The acyl carrier protein of Actinomycetota poses a problem of mixed chemistry. Its largely helical site sets greasy side chains among aspartates and glutamates, so a binder has to cover hydrophobic surface without stranding nearby charges away from water. All structures and binding outcomes here are computed, and none has been checked by experiment.

The target sequence is: MSQVDRNVVVDVVRNQLADILEIDPSSINEGHSFADDLGADSIALIELVDCLEQEFSQTLPDFQFDDDDLVNLRTVADAVDYIVRAHG

The starting binder, a 119-residue nanobody, is: EVQLVESGGGLVQAGGSLRLSCAASGFTFSDYPMGWYRQAPGKQRVVVASIFSSGKTRYPDSVKGRFTISRDNAKNTVYLQMNSLKPEDTAVYYCAKRTVDDGIFSTHWGQGTQVTVSS

Numbering runs sequentially along each chain and follows no antibody scheme. The binder meets the target with its three variable loops, CDR1 to CDR3, and part of its framework. Each candidate is made from, and compared with, the best design so far, called the incumbent.

Is the Y32F candidate a tighter or a looser binder than the starting design? Neither, as its predicted affinity is about the same. In CDR1, Tyr32 rests against the target's Ile43 and Ile46, and phenylalanine does likewise, which suggests that the hydroxyl adds little. Tyr32 stays.

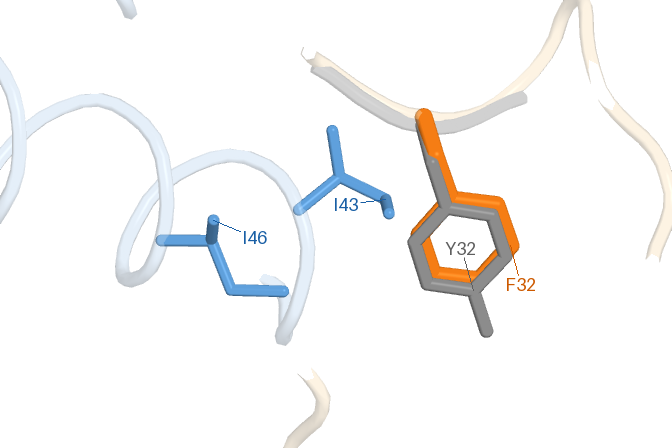
Y32F is shown with target Ile43 and Ile46, the old side chain in gray, the new one in orange and target residues in blue. These views use one predicted model apiece and draw its polar contacts as dashes; only those that persist from model to model count as bonds in the text.

Should we worry that D31A might wreck binding? No, it seems to leave predicted binding alone. This CDR1 position only grazes the target's Ile43, as aspartate or as alanine. A hydrogen bond appears between binder Tyr37 and target Glu53, but a tie does not displace the incumbent.

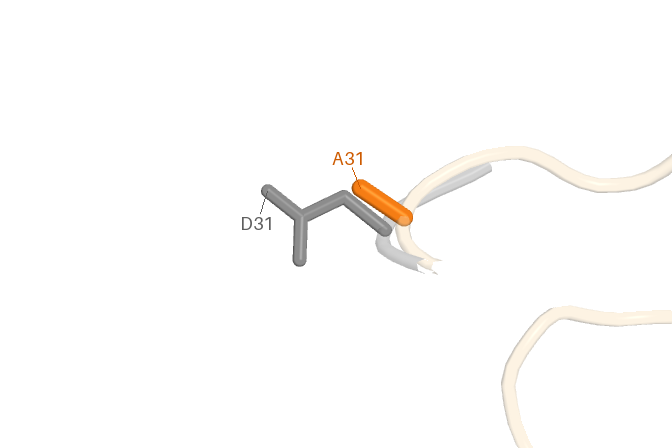
D31A is shown with no target residue near enough to draw.

Say we put S106T into the binder: gain, loss or no real change? No real change is predicted. Serine and threonine both skim the target's Asp67 from CDR3, and a new contact between binder Phe105 and target Ile46 brings no clear benefit.

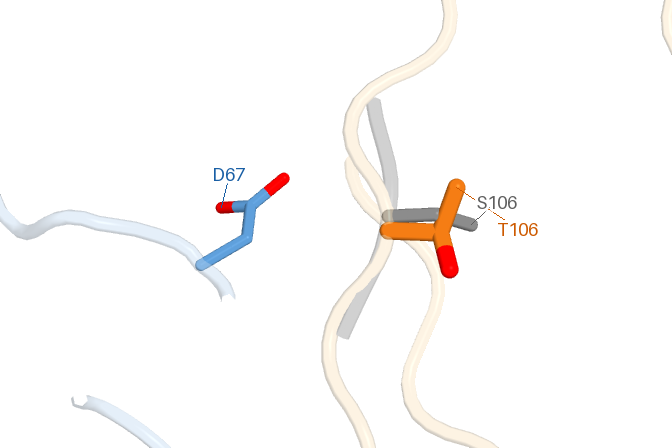
S106T is shown with target Asp67.

Does M34L/V100Y bind more tightly or more loosely than the incumbent? Its modelled affinity is about the same. Neither residue at CDR1 position 34 steadily touches the target. In CDR3, Tyr100 keeps valine's contacts with target Ser42 and Ile46 and also reaches Leu45. Losses elsewhere, including binder Tyr59's backbone hydrogen bond to target Gln54, may offset the added packing.

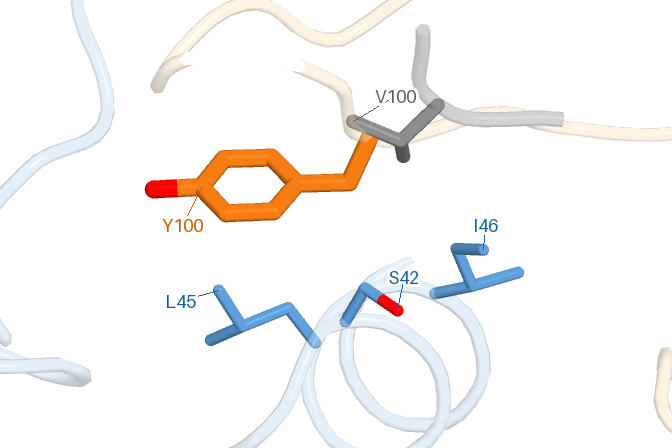
V100Y is shown with target Ser42, Leu45 and Ile46.

Is there reason to fear that P33Y/V100L harms binding? Yes, binding is predicted to worsen. The incumbent's Pro33, in CDR1, nestles against target Ile43, Ile46 and Glu47, while its Val100 meets target Ser42 and Ile46. The candidate cannot be placed reliably on the target. Crowding by the larger side chains is plausible, but neither edit can be blamed alone.

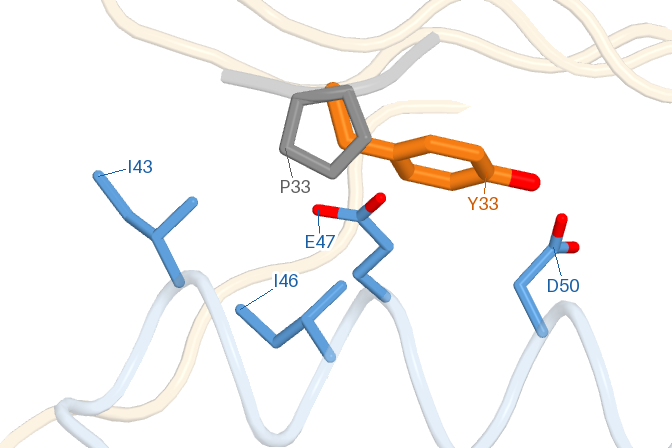
P33Y is shown with target Ile43, Ile46, Glu47 and Asp50.

Suppose we introduce D31S: does binding rise, fall or hold? It is predicted to hold. Like aspartate, serine at binder position 31 hardly reaches the target's Ile43, so removing the charge appears to matter little.

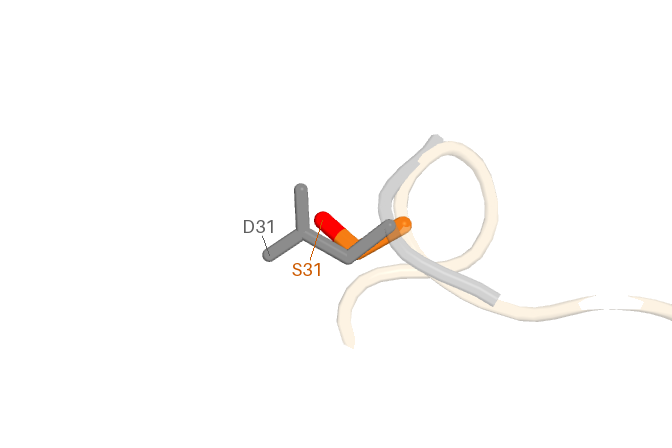
D31S is shown without target residues, none being close enough to draw.

Next to the incumbent, is R58I/T99W tighter or looser? Neither, by prediction. In CDR2, Arg58 hydrogen-bonds to target Gln16 and leans on Cys51. Isoleucine gives up that bond, keeps the cysteine contact, and adds packing and a backbone hydrogen bond with target Gln54, while binder Tyr59 loses its own bond there. In CDR3, Trp99 brushes target Ile46 as lightly as threonine does. The starting design remains the incumbent.

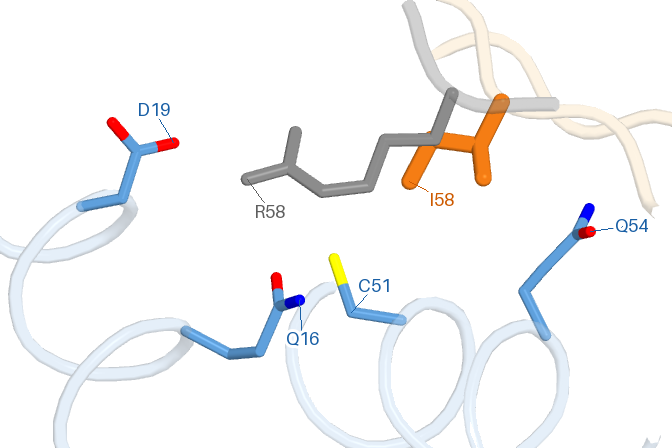
R58I is shown with target Gln16, Asp19, Cys51 and Gln54.

Should we be concerned that S53H/R58K might spoil binding? No, it is predicted to enhance it. In CDR2, His53 keeps serine's backbone and side-chain hydrogen bonds to target Glu47 and also presses against that residue. Lys58 drops arginine's bond to target Gln16 but retains Cys51, gains packing and a backbone hydrogen bond with Gln54, and forms a salt bridge with Glu55. Both edits offer a partner to a target carboxylate, so either could account for the gain. Both are carried forward in the new incumbent.

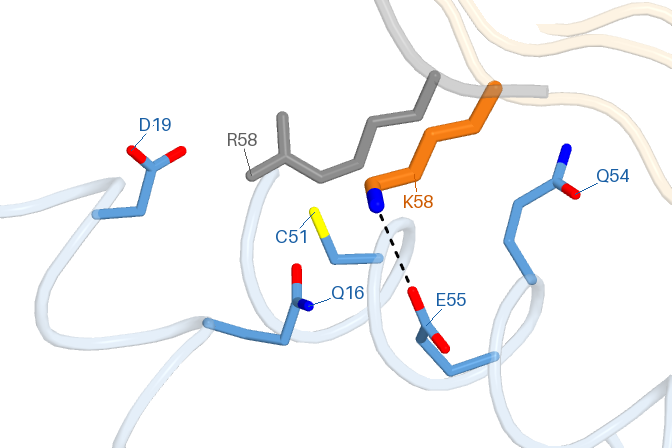
R58K is shown with target Gln16, Asp19, Cys51, Gln54 and Glu55.

Say we now make H53N: gain, loss or no real change? A loss is predicted. The binder's Asn53 keeps the backbone hydrogen bond to target Glu47 but lacks histidine's side-chain bond and packing. New contacts elsewhere do not compensate, which suggests that engaging this glutamate with the side chain matters.

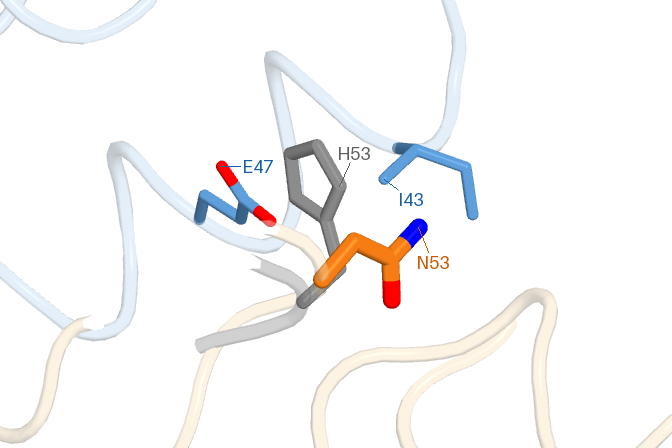
H53N is shown with target Ile43 and Glu47.

Is the S50T/F52H candidate tighter or looser than the incumbent? It is predicted to be looser. Both edits lie in CDR2. Thr50 keeps serine's hydrogen bond to target Gln54 but not its packing. Phe52 lies across target Glu47, Asp50 and Cys51, whereas the smaller histidine ring meets only Glu47. Binder Arg98, Phe105 and Thr107 also let go of target Asp67. The cost cannot be divided between the edits.

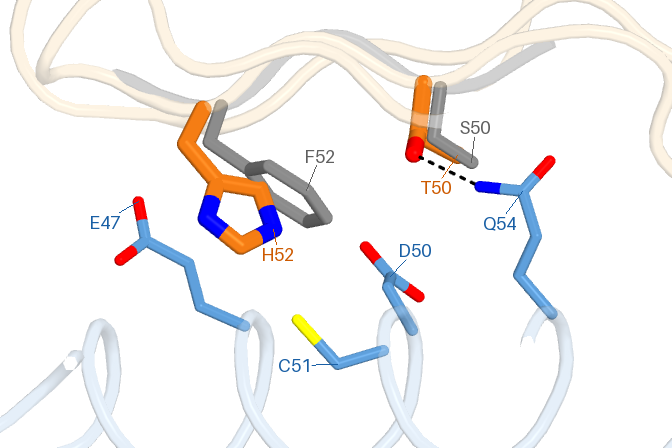
S50T/F52H is shown with target Glu47, Asp50, Cys51 and Gln54.

Need we worry about D31K? No, computed binding is essentially unchanged. A positive charge might seem attractive against an acidic target, but the binder's Lys31 finds no salt bridge and only skims target Ile43. A new backbone hydrogen bond from binder Asp61 to target Gln58 makes no evident difference.

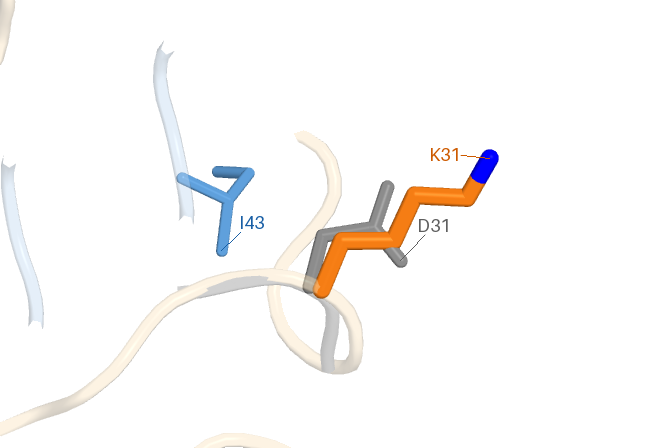
D31K is shown with target Ile43.

If we build in F52K, is binding gained, lost or left alone? Some is predicted to be lost. The binder's Lys52 touches target Ile20 and Glu47 but abandons the ring's contacts with Asp50 and Cys51, and it forms no salt bridge. Binder Thr107 also loses its hydrogen bond to target Asp67. A broad ring seems to suit this spot better than a flexible cation.

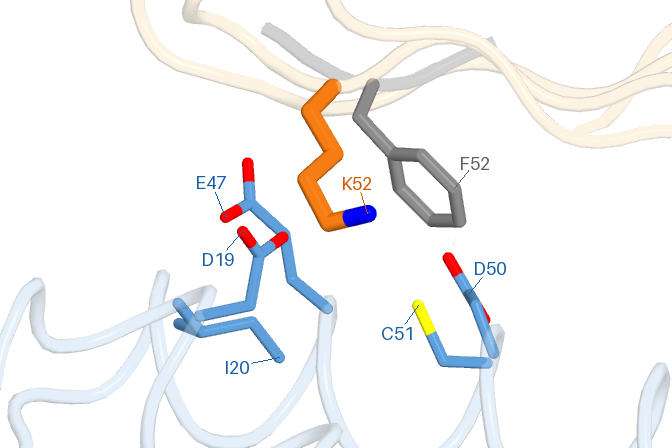
F52K is shown with target Asp19, Ile20, Glu47, Asp50 and Cys51.

Does S50G tighten or loosen the incumbent's hold? It loosens it in the model. Glycine has no side chain to replace binder Ser50's hydrogen bond and packing with target Gln54, and binder Phe105 slips off target Ile46. The small hydroxyl appears useful, although glycine's flexibility could also contribute.

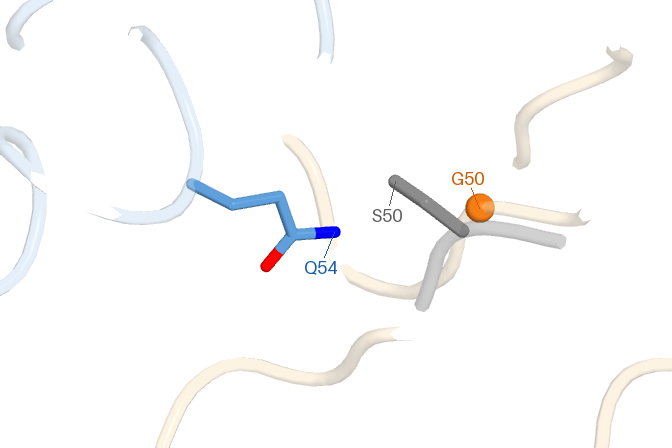
S50G is shown with target Gln54.

Should we fear that F52Y might wreck binding? No, it is expected to strengthen it. The binder's Tyr52 preserves the ring's contacts with target Glu47, Asp50 and Cys51 and adds a hydrogen bond to Asp50. Binder Ser50 now bonds to that aspartate too, while binder Arg98 gives up its salt bridge there. Among other shifts, framework Gln44 gains a hydrogen bond to the backbone of target Asp62. The likely benefit is a polar partner supplied without sacrificing the ring. F52Y joins S53H/R58K in the incumbent.

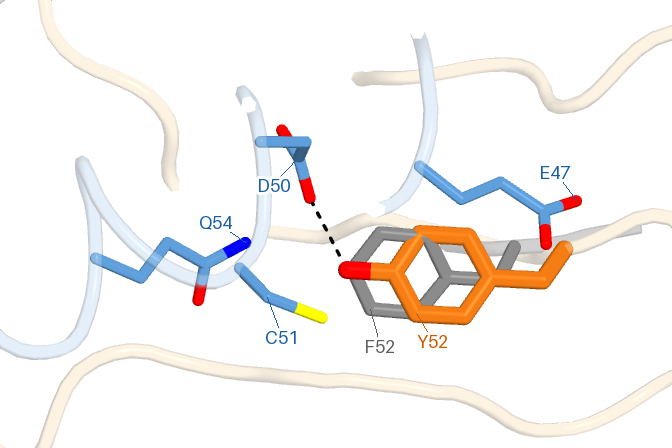
F52Y is shown with target Glu47, Asp50, Cys51 and Gln54.

Say we introduce K58F: gain, loss or no real change? A large loss is predicted. The binder's Lys58 runs along target Cys51, Gln54 and Glu55, pairing its charge with the glutamate. Phenylalanine retains only the Gln54 contact, and binder Gln44, Tyr59 and Arg98 each lose a polar link. Since uncharged isoleucine is tolerated in an earlier pair of edits, the ring's shape may matter as well as the missing charge.

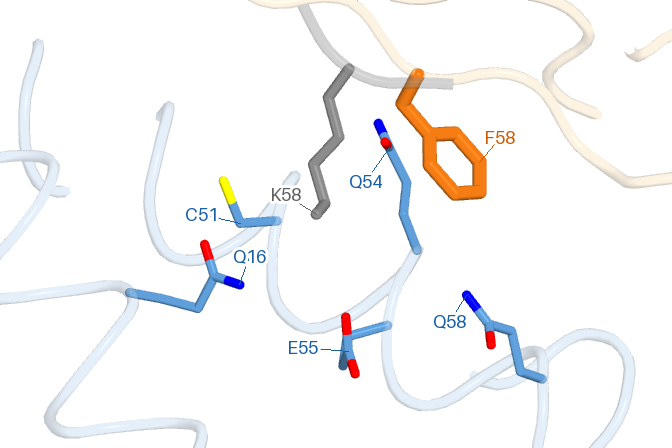
K58F is shown with target Gln16, Cys51, Gln54, Glu55 and Gln58.

Relative to the incumbent, is P33H tighter or looser? It is predicted to be far looser. The binder's compact Pro33 fits against target Ile43, Ile46 and Glu47, and with histidine no dependable model of the complex emerges. This time the edit stands alone, suggesting that proline's fit, or its restraint on the loop, is important.

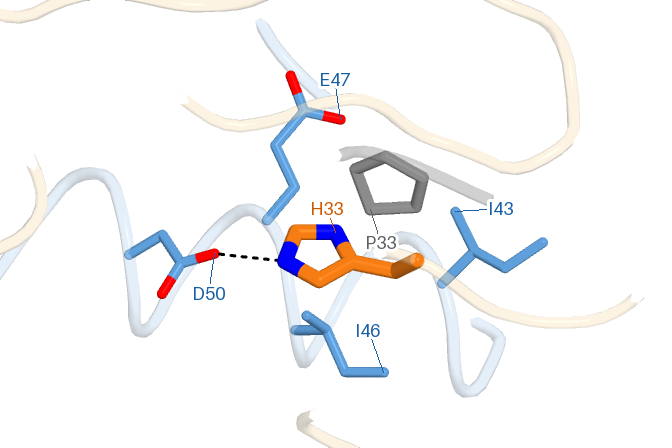
P33H is shown with target Ile43, Ile46, Glu47 and Asp50.

Is T99I cause for concern? Yes, binding is predicted to worsen sharply. Yet threonine and isoleucine at this CDR3 position both merely graze target Ile46. Elsewhere, binder Ser50 loses its hydrogen bond to target Asp50 and binder Arg98 regains its salt bridge, among other exchanges. The contacts do not explain so large a drop.

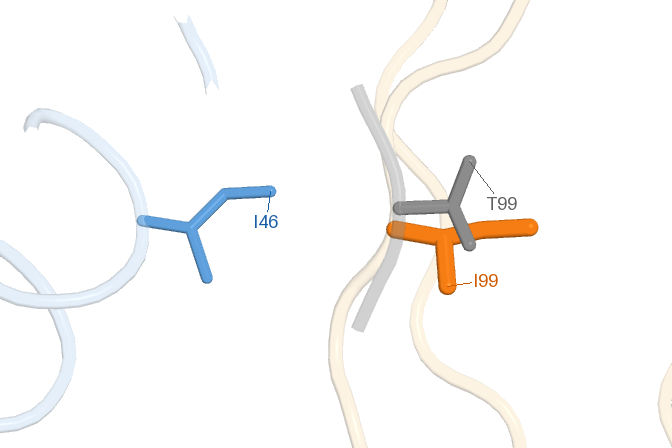
T99I is shown with target Ile46.

Suppose we make S50R: does binding rise, fall or hold? It is predicted to fall steeply. The binder's Ser50 hydrogen-bonds to target Asp50 and Gln54. Arginine still engages both and adds salt bridges with target Asp50 and Glu53, but binder Pro33, Gln44 and Val47 each lose a contact. Accommodating the long side chain may unsettle the wider interface, however attractive its own contacts look.

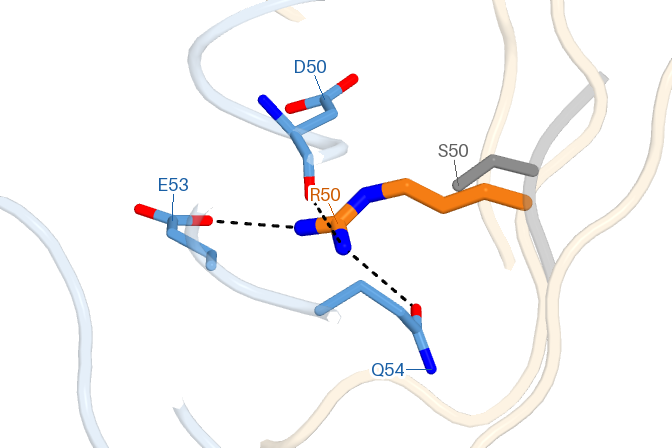
S50R is shown with target Asp50, Glu53 and Gln54.

Is P33A/D102G a tighter or a looser binder than the incumbent? It is much looser, by prediction. The binder's Ala33 loses proline's hold on target Ile43 and Ile46 and scarcely reaches Glu47. Position 102, in CDR3, has no lasting target contact before or after. The lost proline packing is a plausible cause, though glycine could also alter its own loop.

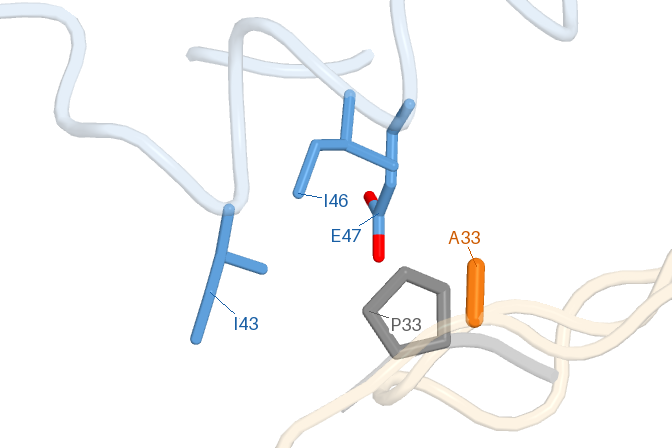
P33A is shown with target Ile43, Ile46 and Glu47.

The best design overall carries F52Y/S53H/R58K. It is predicted to bind far better than the start, with moderate confidence in the modelled interface.

Its sequence is: EVQLVESGGGLVQAGGSLRLSCAASGFTFSDYPMGWYRQAPGKQRVVVASIYHSGKTKYPDSVKGRFTISRDNAKNTVYLQMNSLKPEDTAVYYCAKRTVDDGIFSTHWGQGTQVTVSS

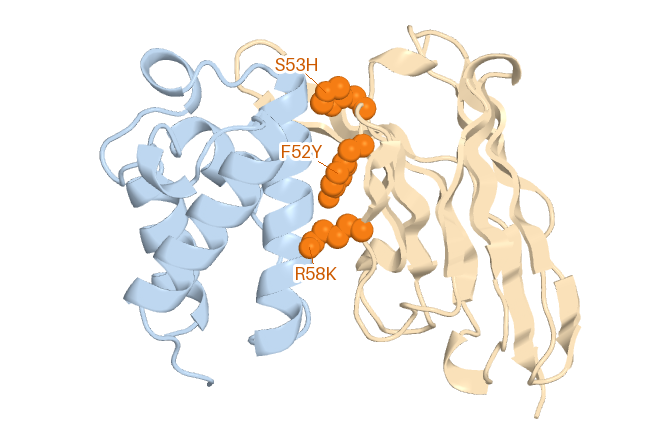
The whole final complex is shown with the target in pale blue, the binder in pale orange and the side chains that differ from the start as orange spheres.

The predictions favor a binder that meets this target's acids with well-fitted polar groups in CDR2. Position 52 does best with tyrosine, a broad ring that also hydrogen-bonds to target Asp50. Position 50 suits serine, a small hydroxyl for target Asp50 and Gln54. His53 engages target Glu47, and Lys58 lays a slender chain along the surface to reach target Glu55. In CDR1, proline is favored at position 33, against target Ile43 and Ile46.

Around these, binder Tyr32, Val100 and Phe105 cover hydrophobic surface, binder Lys56 pairs with target Asp19, and binder Arg98 pairs with target Glu53 and Asp67, although no edit tests Lys56, Arg98 or Phe105. Binder positions 31, 32 and 106 accept the edits tried without predicted benefit.

In the binder, the predictions argue against replacing Pro33, enlarging or removing the side chain at 50, trading the broad ring at 52 for a charge, or placing asparagine at 53, phenylalanine at 58 or isoleucine at 99. Acidic as the target is, they favor positive charge only where it reaches a partner and leaves the surrounding fit intact.